Designing a minibinder against a CHRD domain-containing protein

Let's begin with the surface the binder covers. On this CHRD domain-containing protein from Alphaproteobacteria, a proline-rich loop runs into a strand, with a tryptophan-bearing helix on one side and a polar patch of histidines and asparagines on the other.

Here is the target: MVFAALVGATALAGCATVEETAVQATTTTYTAQLTGAQEVGGGDPDGSATAEVSVAKNLDRVCYNVHDIQGIGPITGAHIHRGAMGENGPPVITLEKAPEGGFQGCVGAPEWLQDAMKANFTDYYVNLHTGEYPNGAIRGQLGM

And here is our starting binder, 73 residues long: QNFDFENLDPDDEEEFAKMFEKFLEENGLEASYEAGIKFAESFMEQIGDLVAADKMWDMMEEYLAKKKKKKKQ

Here is the predicted structure of the unmutated complex.
Amino acid sequence: MVFAALVGATALAGCATVEETAVQATTTTYTAQLTGAQEVGGGDPDGSATAEVSVAKNLDRVCYNVHDIQGIGPITGAHIHRGAMGENGPPVITLEKAPEGGFQGCVGAPEWLQDAMKANFTDYYVNLHTGEYPNGAIRGQLGM
Amino acid sequence: QNFDFENLDPDDEEEFAKMFEKFLEENGLEASYEAGIKFAESFMEQIGDLVAADKMWDMMEEYLAKKKKKKKQ
């Protein structure tokens, strides 16, 4: 805990530093390319977006950034769902709209969900819903 | 167990809260993010209506947020 304010051989102040380093070492970032064609039953053929989803072990949270959103109407909802390609499944995370546009933030998530996402990341997808496409306008599975 | 999702109005927050609380009681769960995921999975397995499931998920998160505020009071 030191340098700024603490301590000693200093390694000692490093409890928080070690924890922060371990979190960085265990953080995995997945990407998703969202398109209408990936929505079951069809989405918006003009739509596209990119998402990053970061899973951070030991912080009980998942962080996300959905950006470069193009070709869809006003967004009514954004989620991460558990579902394999070609299947629909329940939402497991709500994405919050960022003040500057897109969807960016972090949400609390239990460790077992984070472990499941790391173990089977292609079984999770990001999607955006619009009024015209209430089941989802664009969707993309999590990838490396 | 036959949990009655058929009469749930996915736009009625008060009705949702009652149903979610009943689900928690019947499954021996405390209100939590994990319980919300189990609720959403059960709903999708039984009903399979994705739009309704998304609306209920949003209401579940609001329920949990309101419960945290009341707990602080």
């Amino acid at each position: 805990m030191v340098f700024a304010a603490l301590v000693g051989a200093t390694a000692l102040a490093g409890c928080a530093t070690v924890e922060e380093t371990a979190v960085q070492a265990t953080t995995t970032t997945y990407t998703a390319q969202l398109t209408g064609a990936q929505e079951v039953g069809g989405g918006d053929p003009d739509g596209s977006a990119t998402a990053e989803v970061s899973v951070a072990k030991n912080l009980d949270r998942v962080c996300y950034n959905v950006h470069d959103i193009q070709g869809i109407g006003p967004i009514t909802g954004a989620h991460i769902h558990r579902g394999a390609m070609g299947e629909n499944g329940p939402p497991v995370i709500t994405l919050e709209k960022a003040p500057e546009g897109g969807f960016q933030g972090c949400v609390g998530a239990p460790e077992w969900l984070q472990d499941a996402m790391k173990a089977n990341f292609t079984d999770y997808y990001v999607n955006l819903h619009t009024g015209e496409y209430p089941n989802g306008a664009i969707r993309g599975q999590l990838g490396m | 167990q036959n949990f009655d999702f058929e009469n749930l109005d996915p736009d009625d927050e008060e009705e949702f809260a009652k149903m979610f609380e009943k689900f928690l009681e019947e499954n021996g769960l405390e209100a939590s993010y994990e319980a919300g995921i189990k609720f959403a999975e059960s709903f999708m397995e039984q009903i399979g209506d994705l739009v309704a499931a998304d609306k209920m998920w949003d209401m579940m998160e609001e329920y949990l947020a309101k419960k945290k505020k009341k707990k602080k009071q």

Every structure and outcome we discuss is computed, and none has been confirmed by experiment.

From the binder's second helix, Y33 hydrogen bonds to the backbone of target V92, E34 and I37 meet target W112, E41 forms a salt bridge with target R82, and M44 covers target G89 and P90. From the third helix, L50, V51 and D54 face the polar patch, while W57 lies over target P91 and V92 and, like D58 and E61, hydrogen bonds to target T94. Each mutant is built on the running best and compared with it, and its replacements carry forward only if it ranks higher.

1. We start with D54G+E61A, which ranks about level with the starting design. Binder D54 leans on target H79 and hydrogen bonds to H129, whereas glycine only grazes H79 and P91. Alanine at 61 gives up the hydrogen bond to target T94. These polar contacts seem to contribute little on balance.

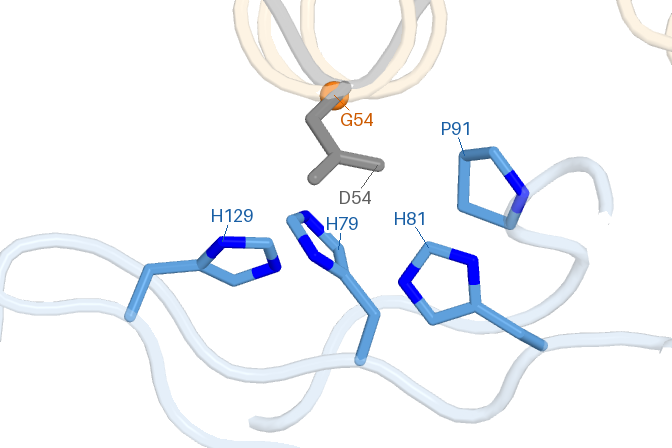
D54G is shown near target H79, H81, P91 and H129, with the old side chain gray, the new one orange and target residues blue. The close-ups each come from a single predicted structure, whose polar contacts are dashed; the discussion ignores those that don't recur across predictions.

2. With L50H, the predicted effect is neutral. Leucine rests against target N88 and N135. Histidine stays against N88 and hydrogen bonds to target H81, Y125 and the backbone of N135. Those bonds may only repay the cost of taking polar groups out of water, and leucine stays.

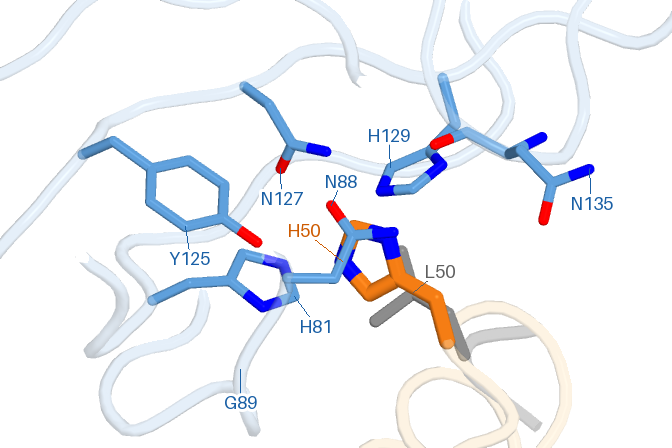
L50H appears among target H81, N88, Y125 and N135.

3. Next comes D54M+E61T, and the ranking hardly moves. The original side chains hydrogen bond to target H129 and T94, respectively. The mutant cannot be placed reliably on the target, so we cannot say what methionine and threonine do instead.

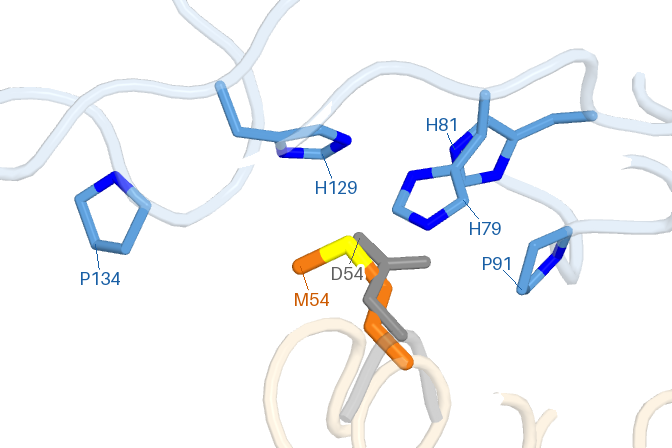
D54M is drawn with target H79, H81, H129 and P134.

4. M44L leaves the modelled interaction about as strong as before. Leucine covers target G89 and P90 just as methionine does, suggesting that either medium-sized hydrophobic side chain suits this stretch of loop. With nothing gained, we keep methionine.

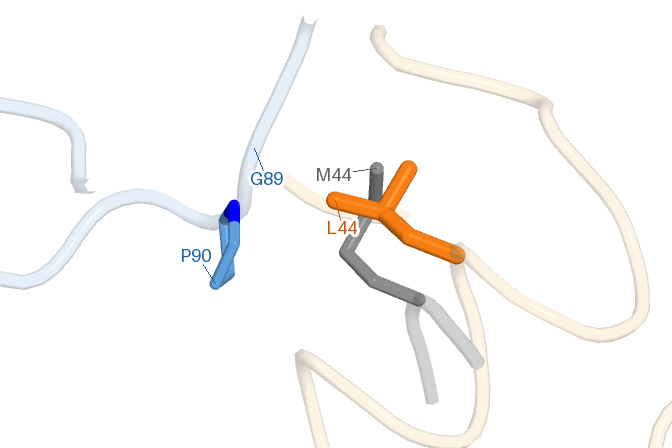
M44L is seen beside target G89 and P90.

5. D54S+W57G is predicted to weaken binding. Glycine removes the ring that covers target P91 and V92 and bonds to T94, while serine shortens the side chain that reaches target H129. The mutant's placement is uncertain. Since earlier mutants tolerate changes at 54, the missing ring is the likelier cause, though the pair cannot prove it.

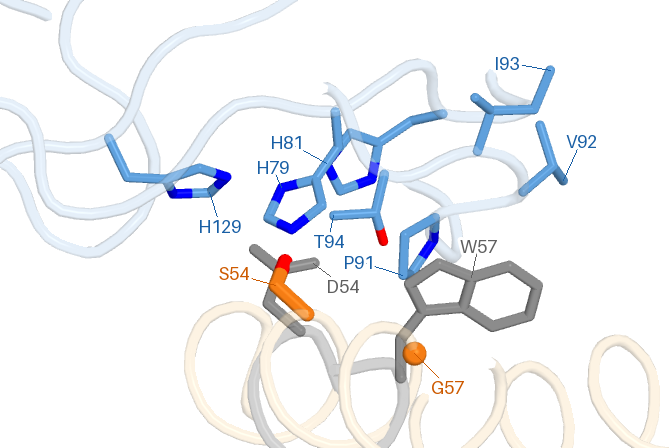
D54S+W57G is shown with target H79, P91, V92, T94 and H129.

6. Now take E61N, which makes no appreciable difference to predicted binding. Asparagine preserves the hydrogen bond to target T94 with a shorter, neutral side chain, so the negative charge at binder position 61 appears dispensable.

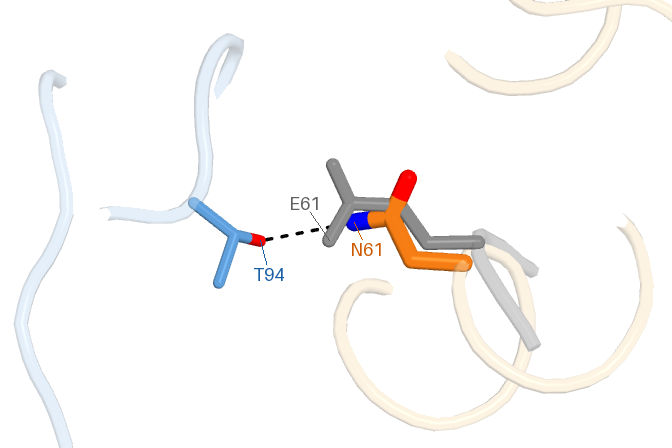
E61N appears next to target T94.

7. The mutant A53K+D54H ranks lower. Binder A53 just brushes target P91, and D54 sits by target H79 and H129. The larger lysine and histidine could crowd this area, but without a dependable model of the complex, that remains a guess.

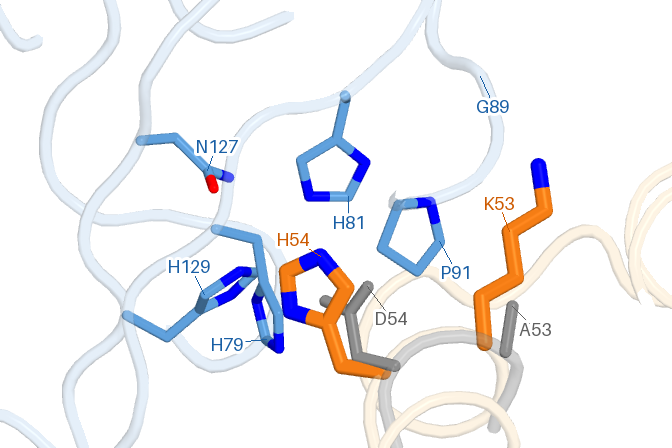
A53K+D54H is laid onto the earlier design's pose, near target H79, H81, P91 and H129.

8. For D58Y, the ranking is essentially unchanged. Aspartate hydrogen bonds to target T94, while tyrosine finds no lasting partner, so this bond too looks expendable. Our running best is still the starting design.

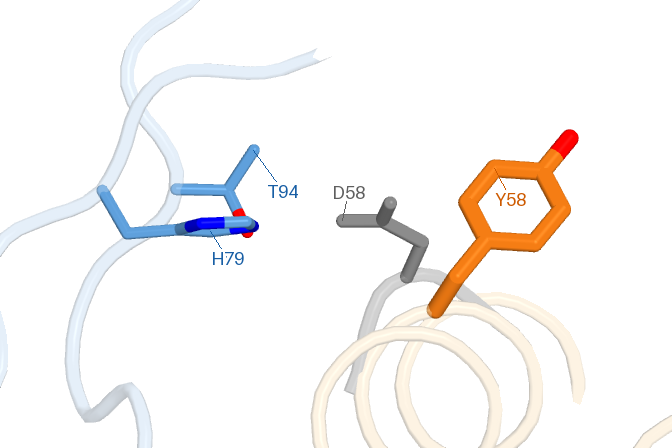
D58Y is drawn alongside target H79 and T94.

9. L8V+W57F is predicted to improve binding, and it becomes the running best. Binder position 8 lies in a loop and makes no regular contact before or after. At 57, phenylalanine loses the hydrogen bond to target T94, but keeps P91 and V92 and adds I93. The smaller, wholly nonpolar ring may sit better on this hydrophobic stretch, although this mutant alone cannot separate the two replacements.

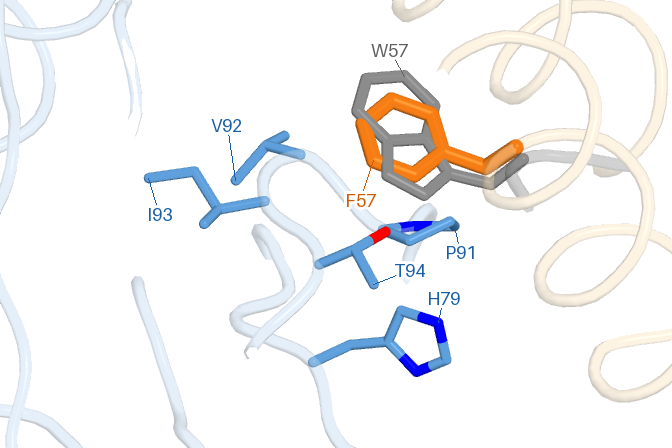
W57F is shown against target P91, V92, I93 and T94.

10. With E34M+E61T, the modelled interaction gets weaker. In the running best, E34 lies against target W112 and E61 hydrogen bonds to target T94. No trustworthy arrangement emerges for the mutant, so contacts do not explain the loss, and either replacement could be responsible.

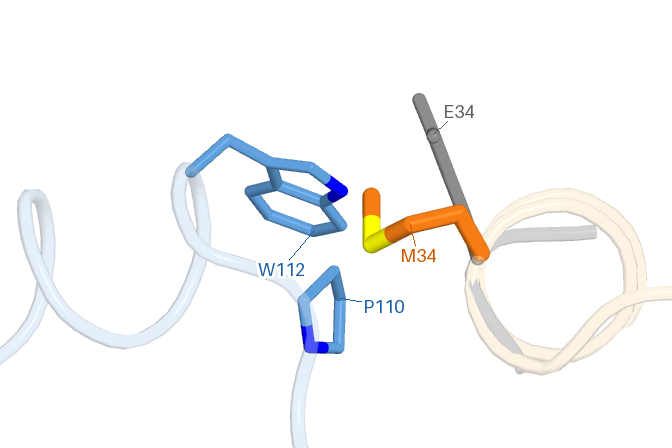
E34M is superimposed on the earlier design's pose, beside target P110 and W112.

11. The predicted effect of V51N is positive, and we carry it forward. Like valine, asparagine rests against target P134, and the residue now also makes a backbone hydrogen bond with target N135. A plausible reading is that it adds a polar attachment to this loop without sacrificing the existing fit.

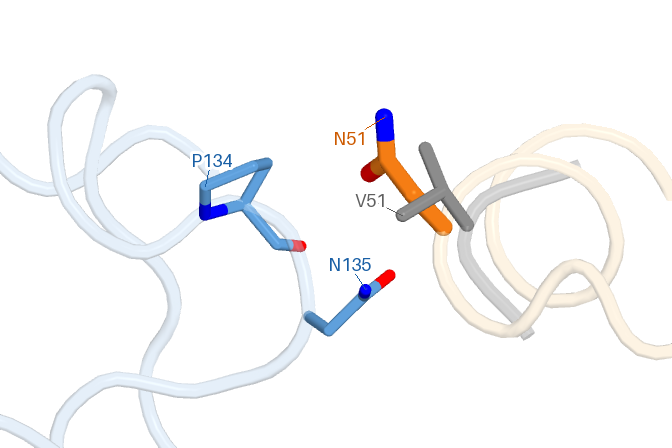
V51N appears with target P134 and N135.

12. F57W puts tryptophan back, and the mutant ranks lower. The hydrogen bond to target T94 returns, but the contact with I93 goes. Although binder L50 gains target H81, binder Y33 and I37 lose their packing against target V92, and binder A40 leaves target P91. The larger ring seems to disturb the neighbouring helix. Because V8 is still present, this comparison isolates the preference for phenylalanine.

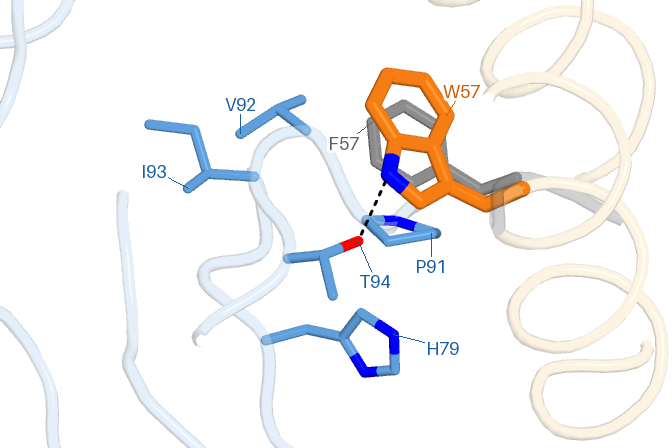
F57W is seen over target P91, V92, I93 and T94.

13. M44F+F57G is predicted to impair binding severely. Binder M44 lies along target N88, G89 and P90, and F57 continues that coverage from P91 to I93. The mutant has no well-defined placement. Stripping away the ring at 57 probably leaves a gap, though extra bulk at 44 may also contribute.

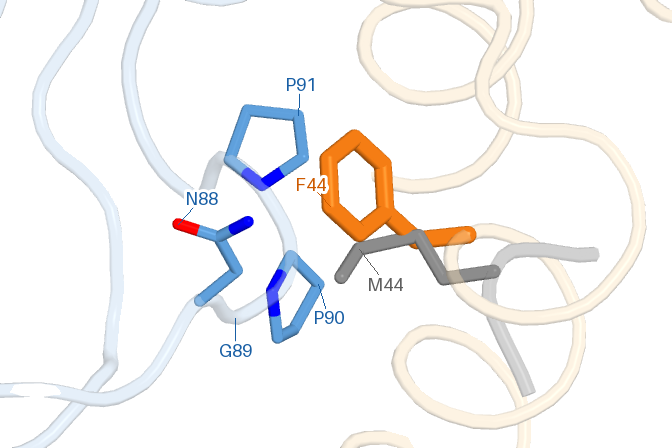
M44F is drawn by target N88, G89, P90 and P91.

14. With Y33F+I37M, the modelled interaction gets much weaker. Binder Y33 touches target V92 and P110 and hydrogen bonds to the V92 backbone, while binder I37 fits against V92 and W112. Phenylalanine lacks the hydroxyl for that bond, and methionine is more flexible than branched isoleucine. Either could matter, and the new geometry is too uncertain to decide.

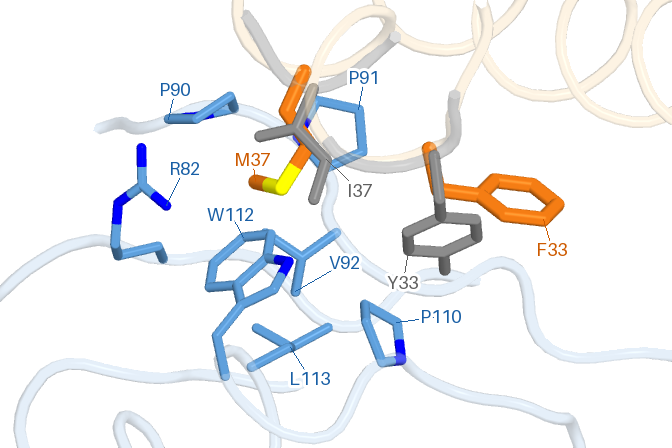
Y33F+I37M is placed on the earlier design's pose, among target P90, V92, P110 and W112.

15. F57Y adds just a hydroxyl, and the predicted effect is negative. Tyrosine retains target P91, V92 and I93 and gains a hydrogen bond to the V92 backbone, but binder Y33 no longer nestles against V92. Accommodating the hydroxyl may cost its neighbour more than the new bond returns.

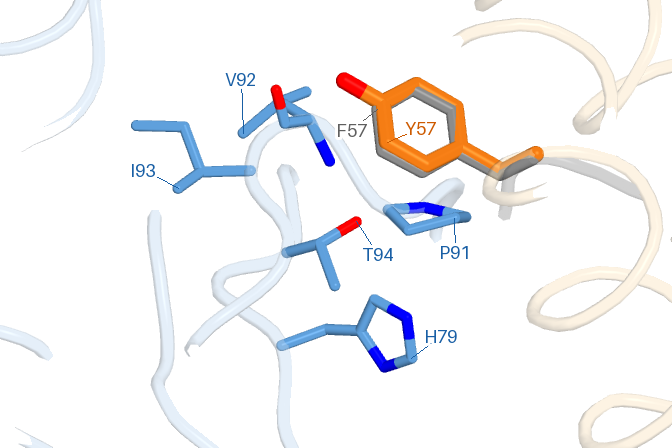
F57Y is shown with target H79, P91, V92 and I93.

16. E61L+K72Q is predicted to strengthen binding greatly, and both replacements join the running best. Leucine trades the hydrogen bond to target T94 for a glancing contact, and binder Y33 now reaches target L113. Position 72 has no persistent partner either way. Perhaps an uncharged, helix-favoring leucine helps the binder settle, but these modest contact changes do not explain so large a gain, and neither replacement is tested alone.

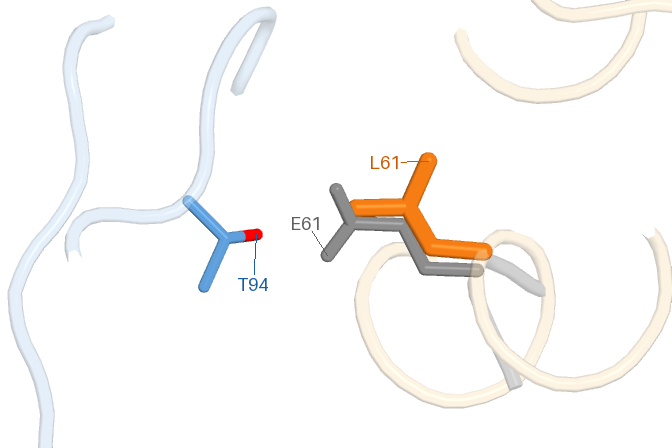
E61L is seen next to target T94.

17. Y33F+F57H ranks far lower. The original rings both lie against target V92, with Y33 extending to target P110 and L113, and F57 to target P91 and I93. We have no reliable geometry for the mutant. It removes the hydroxyl that bonds to the V92 backbone and offers a polar ring to a nonpolar surface, and both could be costly.

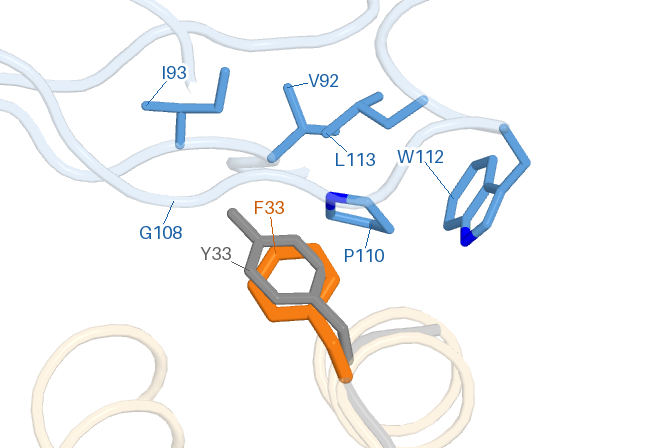
Y33F is overlaid on the earlier design's pose, near target V92, P110, W112 and L113.

18. For F57L, the predicted effect is strongly negative. Leucine still meets target P91, V92 and I93, yet packing disappears elsewhere: binder Y33 from target V92, binder A40 from target P91, and binder N51 from target P134. Hydrophobicity alone appears insufficient, and the flat phenyl ring may set the spacing for both helices.

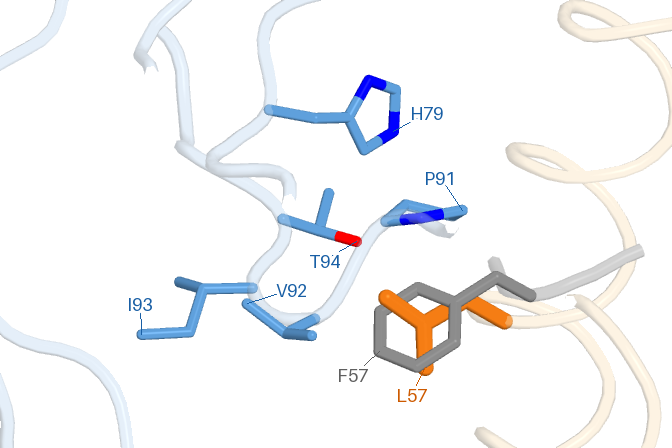
F57L is drawn against target P91, V92, I93 and T94.

The best design overall is therefore mutant 16, which carries L8V+V51N+W57F+E61L+K72Q. It ranks far higher than the start, and its interface is predicted with confidence.

Here is its sequence: QNFDFENVDPDDEEEFAKMFEKFLEENGLEASYEAGIKFAESFMEQIGDLNAADKMFDMMLEYLAKKKKKKQQ

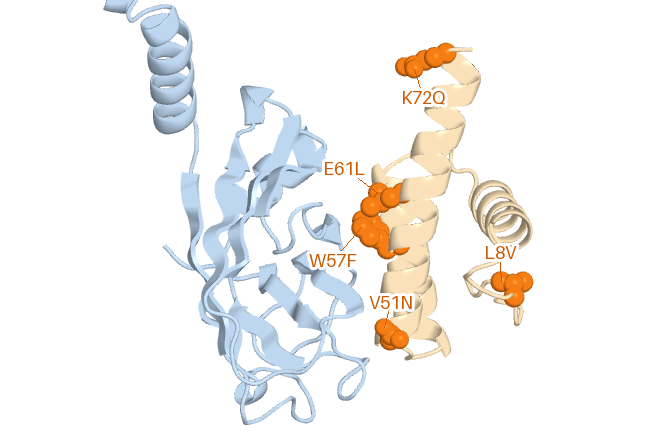
The whole final complex shows the target in pale blue and the binder in pale orange, with side chains that differ from the start as orange spheres.

So what does this target want from a binder? The predictions favor a closely fitted hydrophobic centre over target P91, V92 and I93, with phenylalanine at binder position 57. Beside it, they favor keeping Y33, whose hydroxyl reaches the target backbone, and branched I37, although that evidence comes only from paired replacements. Position 44 accepts methionine or leucine over the target's loop. Binder A40 against target P91 and the salt bridge from binder E41 to target R82 also belong to the interface, but their importance is untested.

Around that centre, the predictions favor asparagine at 51, facing target P134 and N135, and leucine at 61 together with glutamine at 72. Binder positions 50, 54 and 58 look more forgiving, at least in the starting design.

They disfavor tryptophan, tyrosine and especially leucine at 57, along with every pair that puts glycine or histidine there or removes the Y33 hydroxyl. A53K+D54H and E34M+E61T are also combinations to avoid. And in these models, an extra hydrogen bond is no guarantee of progress: where it comes at the expense of packing around target V92, the design ranks lower.